Designing a minibinder against a DUF4274 domain-containing protein

The surface this binder covers is a patchwork of loops and stretches of helix, rich in acidic side chains and dotted with aromatic ones. It belongs to a DUF4274 domain-containing protein from Bacteroidota, and the binder, 65 residues long, meets it with two helices.

Target sequence: MKKQITEEQLDAMISERVVAFAEKGNPRLWHQMAMEWNWDSDSPFLHWLIDNPATDKGTVLMIYWRFGPRYWCQYTNKEDALGHTSLVKGYETVNYIEAKYLSGFYPNACFAFDPNVEDESGTIWAKEYLDIPAVRELPAEMYRKIEGEQVEEPMGFEEGMPPELTAQLDELLELYDTDGDDEEADD

Starting binder: MTTEEKLILYAEKIEKLEELVEEFKELAENSADDFELKEMYMNRHFRAVHKYNKYKRLYDREAAK

Here is the predicted structure of the unmutated complex.
Amino acid sequence: MKKQITEEQLDAMISERVVAFAEKGNPRLWHQMAMEWNWDSDSPFLHWLIDNPATDKGTVLMIYWRFGPRYWCQYTNKEDALGHTSLVKGYETVNYIEAKYLSGFYPNACFAFDPNVEDESGTIWAKEYLDIPAVRELPAEMYRKIEGEQVEEPMGFEEGMPPELTAQLDELLELYDTDGDDEEADD
Amino acid sequence: MTTEEKLILYAEKIEKLEELVEEFKELAENSADDFELKEMYMNRHFRAVHKYNKYKRLYDREAAK
């Protein structure tokens, strides 16, 4: 028998399971999850990584650049972005990561990431959005590569989730129903 | 994992991502009246393209061995 819950409630339950899974893992696993993650600026898992001092400095640098920080250089402050909710969140997230990274919040730097060279997709993150007029520069330290282990691309992950996490989520989803058509029937 | 096993996994990823790239582009085009919804689907489209390019390059590299 499936219970009815909202999509927001299900998303929160999923996020709790992802974080619980990650808490039993290690920094290499976290790096691999982030490599394959679906990159939403409002992701509780990515925020958990950013707020965790055990997250590798290279992992955070990768997260930072994959949020496209050069795009946010067109805004001088939150008020410039204020007319669009998604722009405010993106602007705030990029600045939040910068502050933590520059403060020395992440003491371990074991995993390689270089924004100045092609990643596996052929993207050079340091060169993205150069055609957009910028009103600020990114801190020079954010352009410094992290030397270390080249973490191997994860095999079998789905949007950052290892197979055993996906299996746990599939079992959870069998207990609940959030079908959008049902919301009109109630109220 | 063998080269053949890797190629099969990469091809499966490529096929799924081709569908997502087109789906998110269509959803963004159908959301022209809602800036935030259009931006959300365009971001998802971009991320699917980025992943598609990654798995395409991984496939080509492995196939060349």
């Amino acid at each position: 028998m499936k219970k009815q819950i909202t999509e927001e409630q299900l998303d929160a339950m999923i996020s709790e399971r992802v974080v619980a899974f990650a808490e039993k893992g290690n920094p290499r696993l976290w790096h691999q999850m982030a490599m394959e993650w679906n990159w939403d600026s409002d992701s509780p898992f990515l925020h958990w990584l950013i707020d965790n001092p055990a997250t590798d400095k290279g992992t955070v640098l990768m997260i930072y650049w994959r949020f496209g920080p050069r795009y946010w250089c067109q805004y001088t402050n939150k008020e410039d972005a204020l007319g669009h909710t998604s722009l405010v969140k993106g602007y705030e997230t990029v600045n939040y990561i910068e502050a933590k990274y520059l403060s020395g919040f992440y003491p371990n730097a074991c995993f390689a990431f270089d924004p100045n060279v092609e990643d596996e997709s052929g993207t050079i993150w340091a060169k993205e959005y150069l055609d957009i007029p910028a009103v600020r520069e990114l801190p020079a330290e954010m352009y410094r590569k992290i030397e270390g282990e080249q973490v191997e691309e994860p095999m079998g992950f789905e949007e950052g989730m290892p197979p055993e996490l996906t299996a746990q989520l599939d079992e959870l989803l069998e207990l609940y129903d959030t079908d959008g058509d049902d919301e009109e029937a109630d109220d | 994992m063998t080269t053949e096993e890797k190629l099969i996994l990469y091809a499966e990823k490529i096929e799924k991502l081709e569908e997502l790239v087109e789906e998110f582009k269509e959803l963004a085009e159908n959301s022209a009246d809602d800036f935030e919804l259009k931006e959300m689907y365009m971001n998802r489209h971009f991320r699917a393209v980025h992943k598609y390019n990654k798995y395409k390059r991984l496939y080509d590299r492995e196939a060349a061995k």

Every structure and binding outcome here is computed, not measured. Each candidate makes one or two swaps in the baseline, the best design so far, and is compared with it.

1. Is binding lost with R57K? Prediction: yes, it declines sharply. On the binder's second helix, R57 forms a salt bridge with target E118, hydrogen-bonds to the E120 backbone and rests against S121 and G122. Lysine keeps the bridge and S121 but loses the rest. Charge alone seems insufficient, as this loop appears to suit arginine's broad, branched tip.

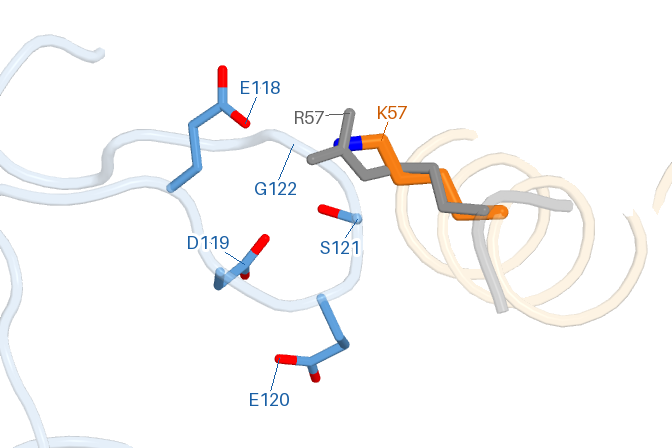
R57K beside target E118 and E120 to G122, with the old side chain gray, the new one orange and target residues blue. Throughout, dashed lines are the polar contacts of just the one model drawn; the discussion ignores those that don't recur across predictions.

2. What would you expect F35M with N53D to do to binding? Prediction: weaken it greatly. In the baseline's second helix, F35 lies against target H84 and N53 against S121. The candidate cannot be placed reliably on the target, so its contacts are unknown. Losing a ring or adding a negative charge near an acidic loop could each be responsible.

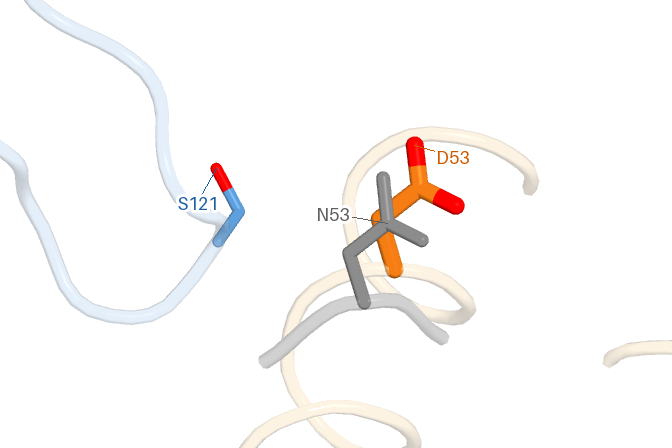
N53D beside target S121.

3. Will the target be bound less tightly after L9R and F35A? Prediction: yes, less tightly. First-helix L9 sits against target M155, whereas arginine only grazes G156 and E158. Alanine at 35 gives up target H84, and the binder's neighboring E36 loses its hydrogen bonds to T85. Both swaps remove hydrophobic contact, so either may carry the cost.

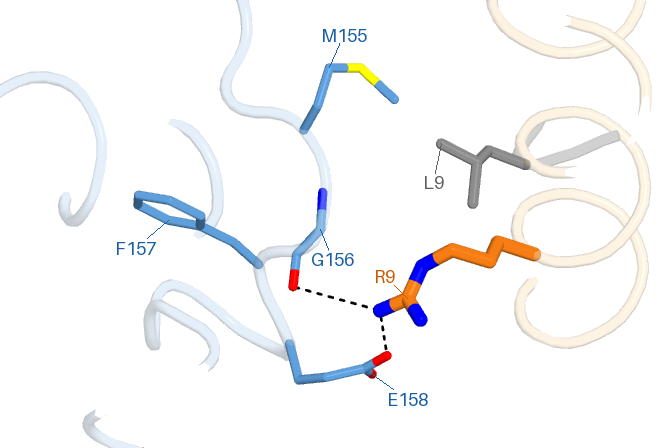
L9R near target M155, G156 and E158.

4. Does V21A help or harm binding? Prediction: it harms it. Neither valine nor alanine at this first-helix position keeps in contact with the target, so the interface offers no explanation. Valine may help hold the binder's own helices together.

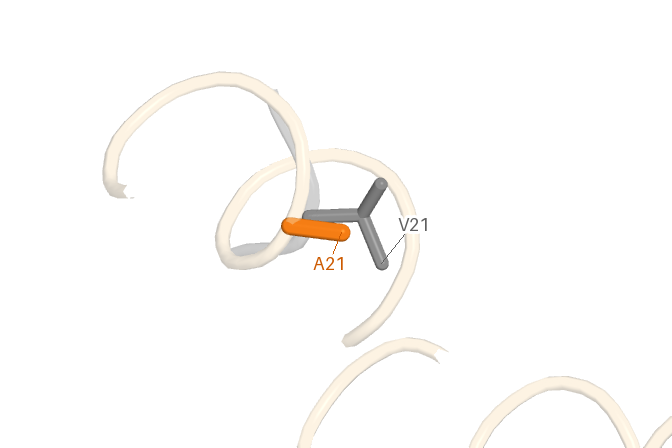
V21A, with no target residue close enough to be drawn.

5. Is the E36D variant a stronger binder? Prediction: yes, stronger. The binder's E36, on the second helix, hydrogen-bonds to the side chain and backbone of target T85. Aspartate keeps the backbone bond, adds bonds to the S86 backbone and side chain, and nestles against H84. The shorter acid seems to fit the start of this target helix better, although binder R47 loses a backbone bond to W39. E36D enters the baseline.

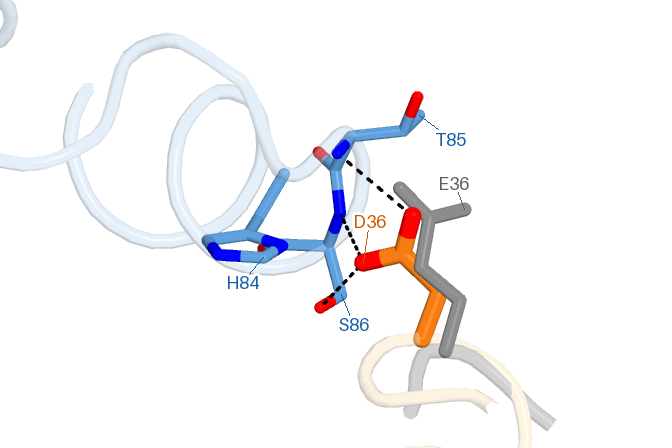
E36D beside target H84, T85 and S86.

6. Is binding lost with E39Q and N53L? Prediction: yes, it declines. Second-helix position 39 only brushes target Y71 and S86 with either side chain, and leucine at 53 meets S121 as asparagine does. Binder K6 slips off target M155, but the contacts say little about which swap matters.

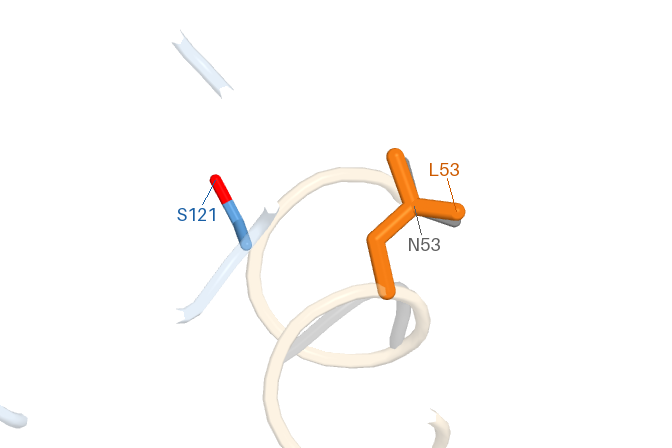
N53L next to target S121.

7. What would you expect from D36K together with H50T? Prediction: much weaker binding. Lysine abandons D36's hold on target H84, T85 and S86, plausibly because it cannot accept hydrogen bonds. Further along the second helix, H50 bonds to target S121 and lies against T123 and W125, while the smaller threonine scarcely reaches S121 and T123. The two losses cannot be weighed separately.

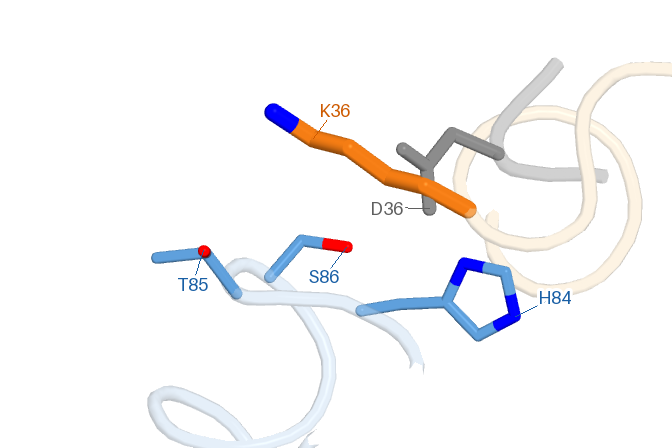
D36K with target H84, T85 and S86.

8. Will the target be bound less tightly after L9W and E12Y? Prediction: no, more tightly. In this baseline L9 only skims target M155, and E12 has no lasting contact. Tryptophan covers M155 and G156, while tyrosine leans on E158 and hydrogen-bonds to it. Larger rings probably let the first helix reach this loop, and removing E12 may ease repulsion from E158. Binder R47 also regains its bond to target W39. Both swaps are carried forward and share the credit.

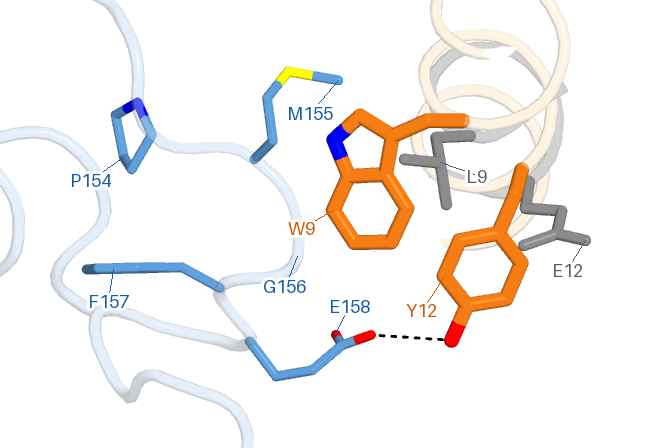
L9W and E12Y along the target stretch from P154 to E158.

9. Tell me plainly, does Y10R help or harm binding? Prediction: it harms it. Y10, on the first helix, presses against target M155, which arginine hardly reaches. A methionine is likely better served by an aromatic face than by a charge, even on so acidic a target.

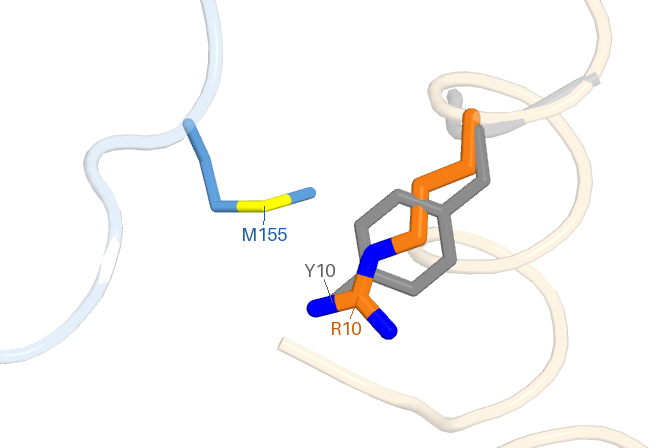
Y10R beside target M155.

10. Is the variant with M1L and N53S a stronger binder? Prediction: no, a weaker one. Leucine at the binder's N-terminus still meets target M155, and serine at 53 still meets S121. With the same partners before and after, the contacts leave the decline unexplained.

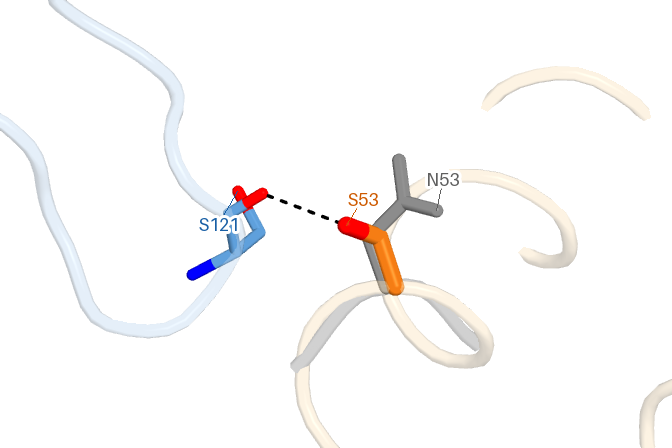
N53S near target S121.

11. Is binding lost with K54Y? Prediction: yes, it falls steeply. Second-helix K54 lies along target E120, S121 and E153 and forms a salt bridge with E153. Tyrosine touches the same residues without the bridge, and binder R57 loses contact with G122. Between these glutamates, bulk is apparently no substitute for positive charge.

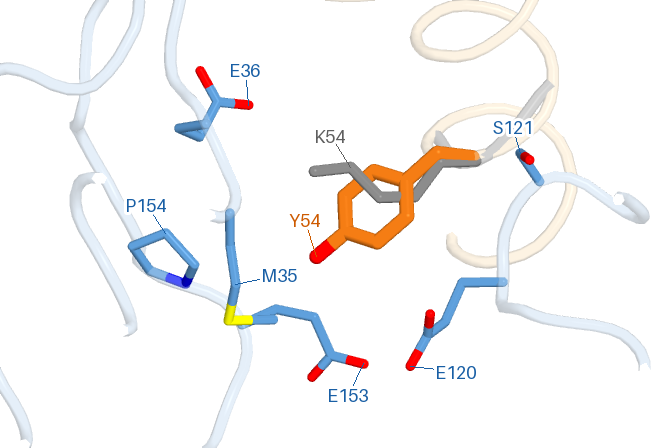
K54Y among target E120, S121 and E153.

12. What, if anything, would you expect N43F to do to binding? Prediction: probably nothing. N43, on the second helix, has no stable partner, while phenylalanine settles against target W39 and F67. Binder R47 trades its W39 backbone bond for contacts with W125 and E128, and binder E39 shifts from S86 to Y71. Gains and losses may cancel, and the swap is not kept.

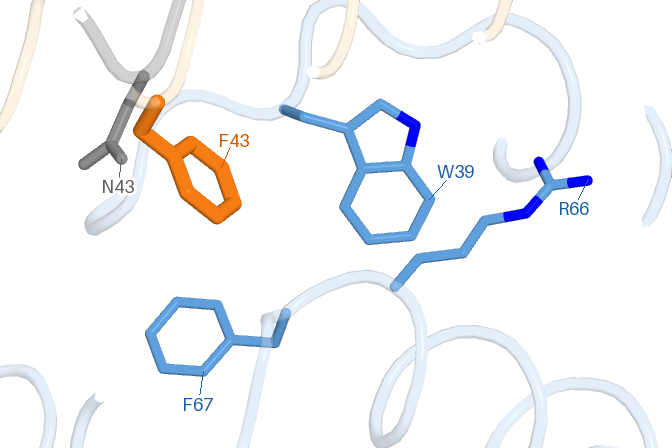
N43F beside target W39 and F67.

13. Will the target be bound less tightly after R47Q? Prediction: no, about as tightly. Second-helix R47 rests on target W39 and bonds to its backbone. Glutamine stays on W39 and bonds to R66 instead. Binder F46 gains contact with target W125, while D36 eases away from H84 and T85. Charge seems dispensable at 47, but the baseline keeps its arginine.

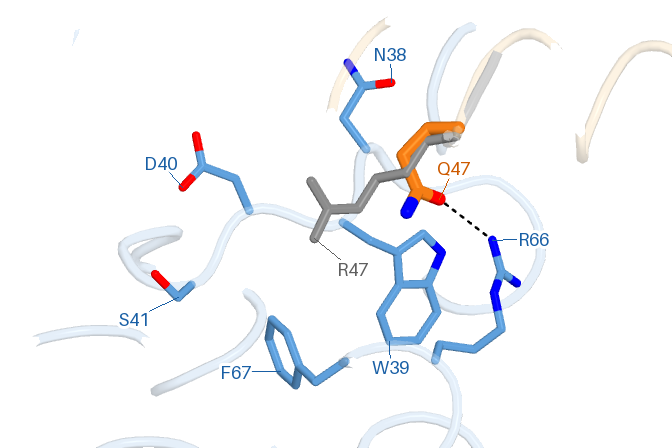
R47Q with target W39 and R66.

14. Do D36T and R44K help or harm binding? Prediction: they harm it. Threonine touches target S86 but loses D36's hydrogen bonds to T85 and S86, although binder E39 picks up bonds there. On the same helix, R44 forms a salt bridge with target D40, which lysine barely approaches. Either lost anchor could account for the result.

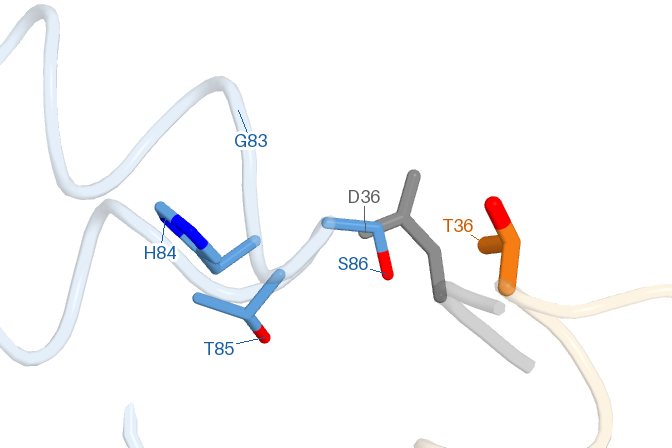
D36T beside target H84, T85 and S86.

15. Is the variant with F35N and N53V a stronger binder? Prediction: no, a far weaker one. F35 now lies against target H84 and L87, whereas asparagine merely grazes S86. Binder D36 loses its hold on H84 and T85 as E39 moves in. Valine at 53 keeps the S121 contact. The contacts point toward the missing ring, though the swaps are not tested apart.

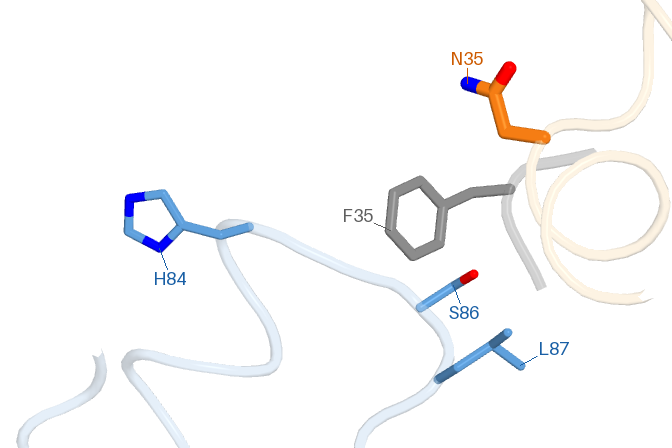
F35N near target H84, S86 and L87.

16. Is binding lost with M1I? Prediction: no, it is preserved. Isoleucine at the N-terminus meets target M155 as methionine does, suggesting that this contact can be made by another hydrophobic shape. Binder E39 drops its contact with S86, and the baseline stays unchanged.

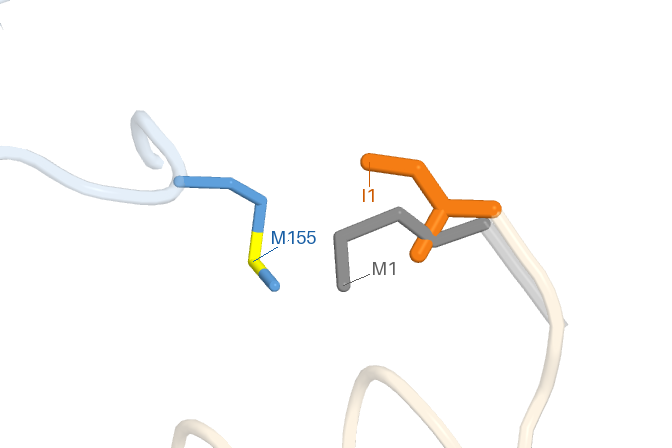
M1I beside target M155.

The best design overall is candidate 8, which carries L9W, E12Y and E36D and is predicted to bind far better than the starting binder.

Final binder: MTTEEKLIWYAYKIEKLEELVEEFKELAENSADDFDLKEMYMNRHFRAVHKYNKYKRLYDREAAK

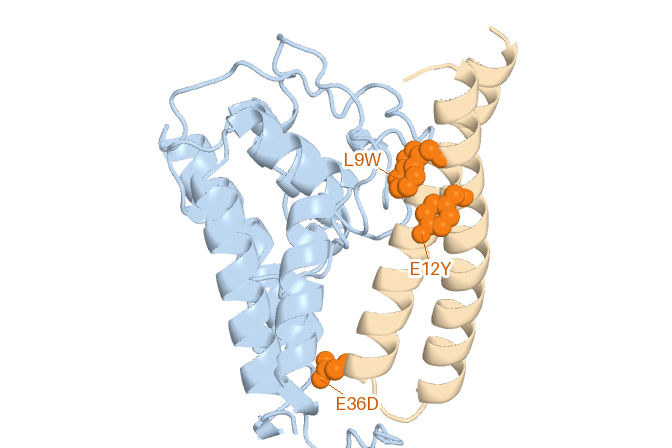
The whole final complex, with the target pale blue, the binder pale orange and the side chains that differ from the start as orange spheres.

What does this target want from a binder? Along the target loop from M155 to E158, the predictions favor aromatic side chains: Y10, and W9 with Y12 as a pair. At target H84 to L87, they favor the short acid D36 accepting hydrogen bonds, with F35 alongside. Against target E118, E120 and E153, they favor arginine specifically at 57 and the positive charge of lysine at 54. Binder K13, K51, Y55 and R61 also pair with target acids in the model, though none is varied.

The predictions tolerate isoleucine at 1, phenylalanine at 43 and glutamine at 47, without rewarding them. They argue against lysine at 57, tyrosine at 54, arginine at 10 and trimming V21 to alanine, even though it lies off the interface. Every candidate that replaces F35, D36, R44, H50 or N53 is also predicted to bind less well, but always with a second swap, so those residues are best kept with less certainty about what each contributes.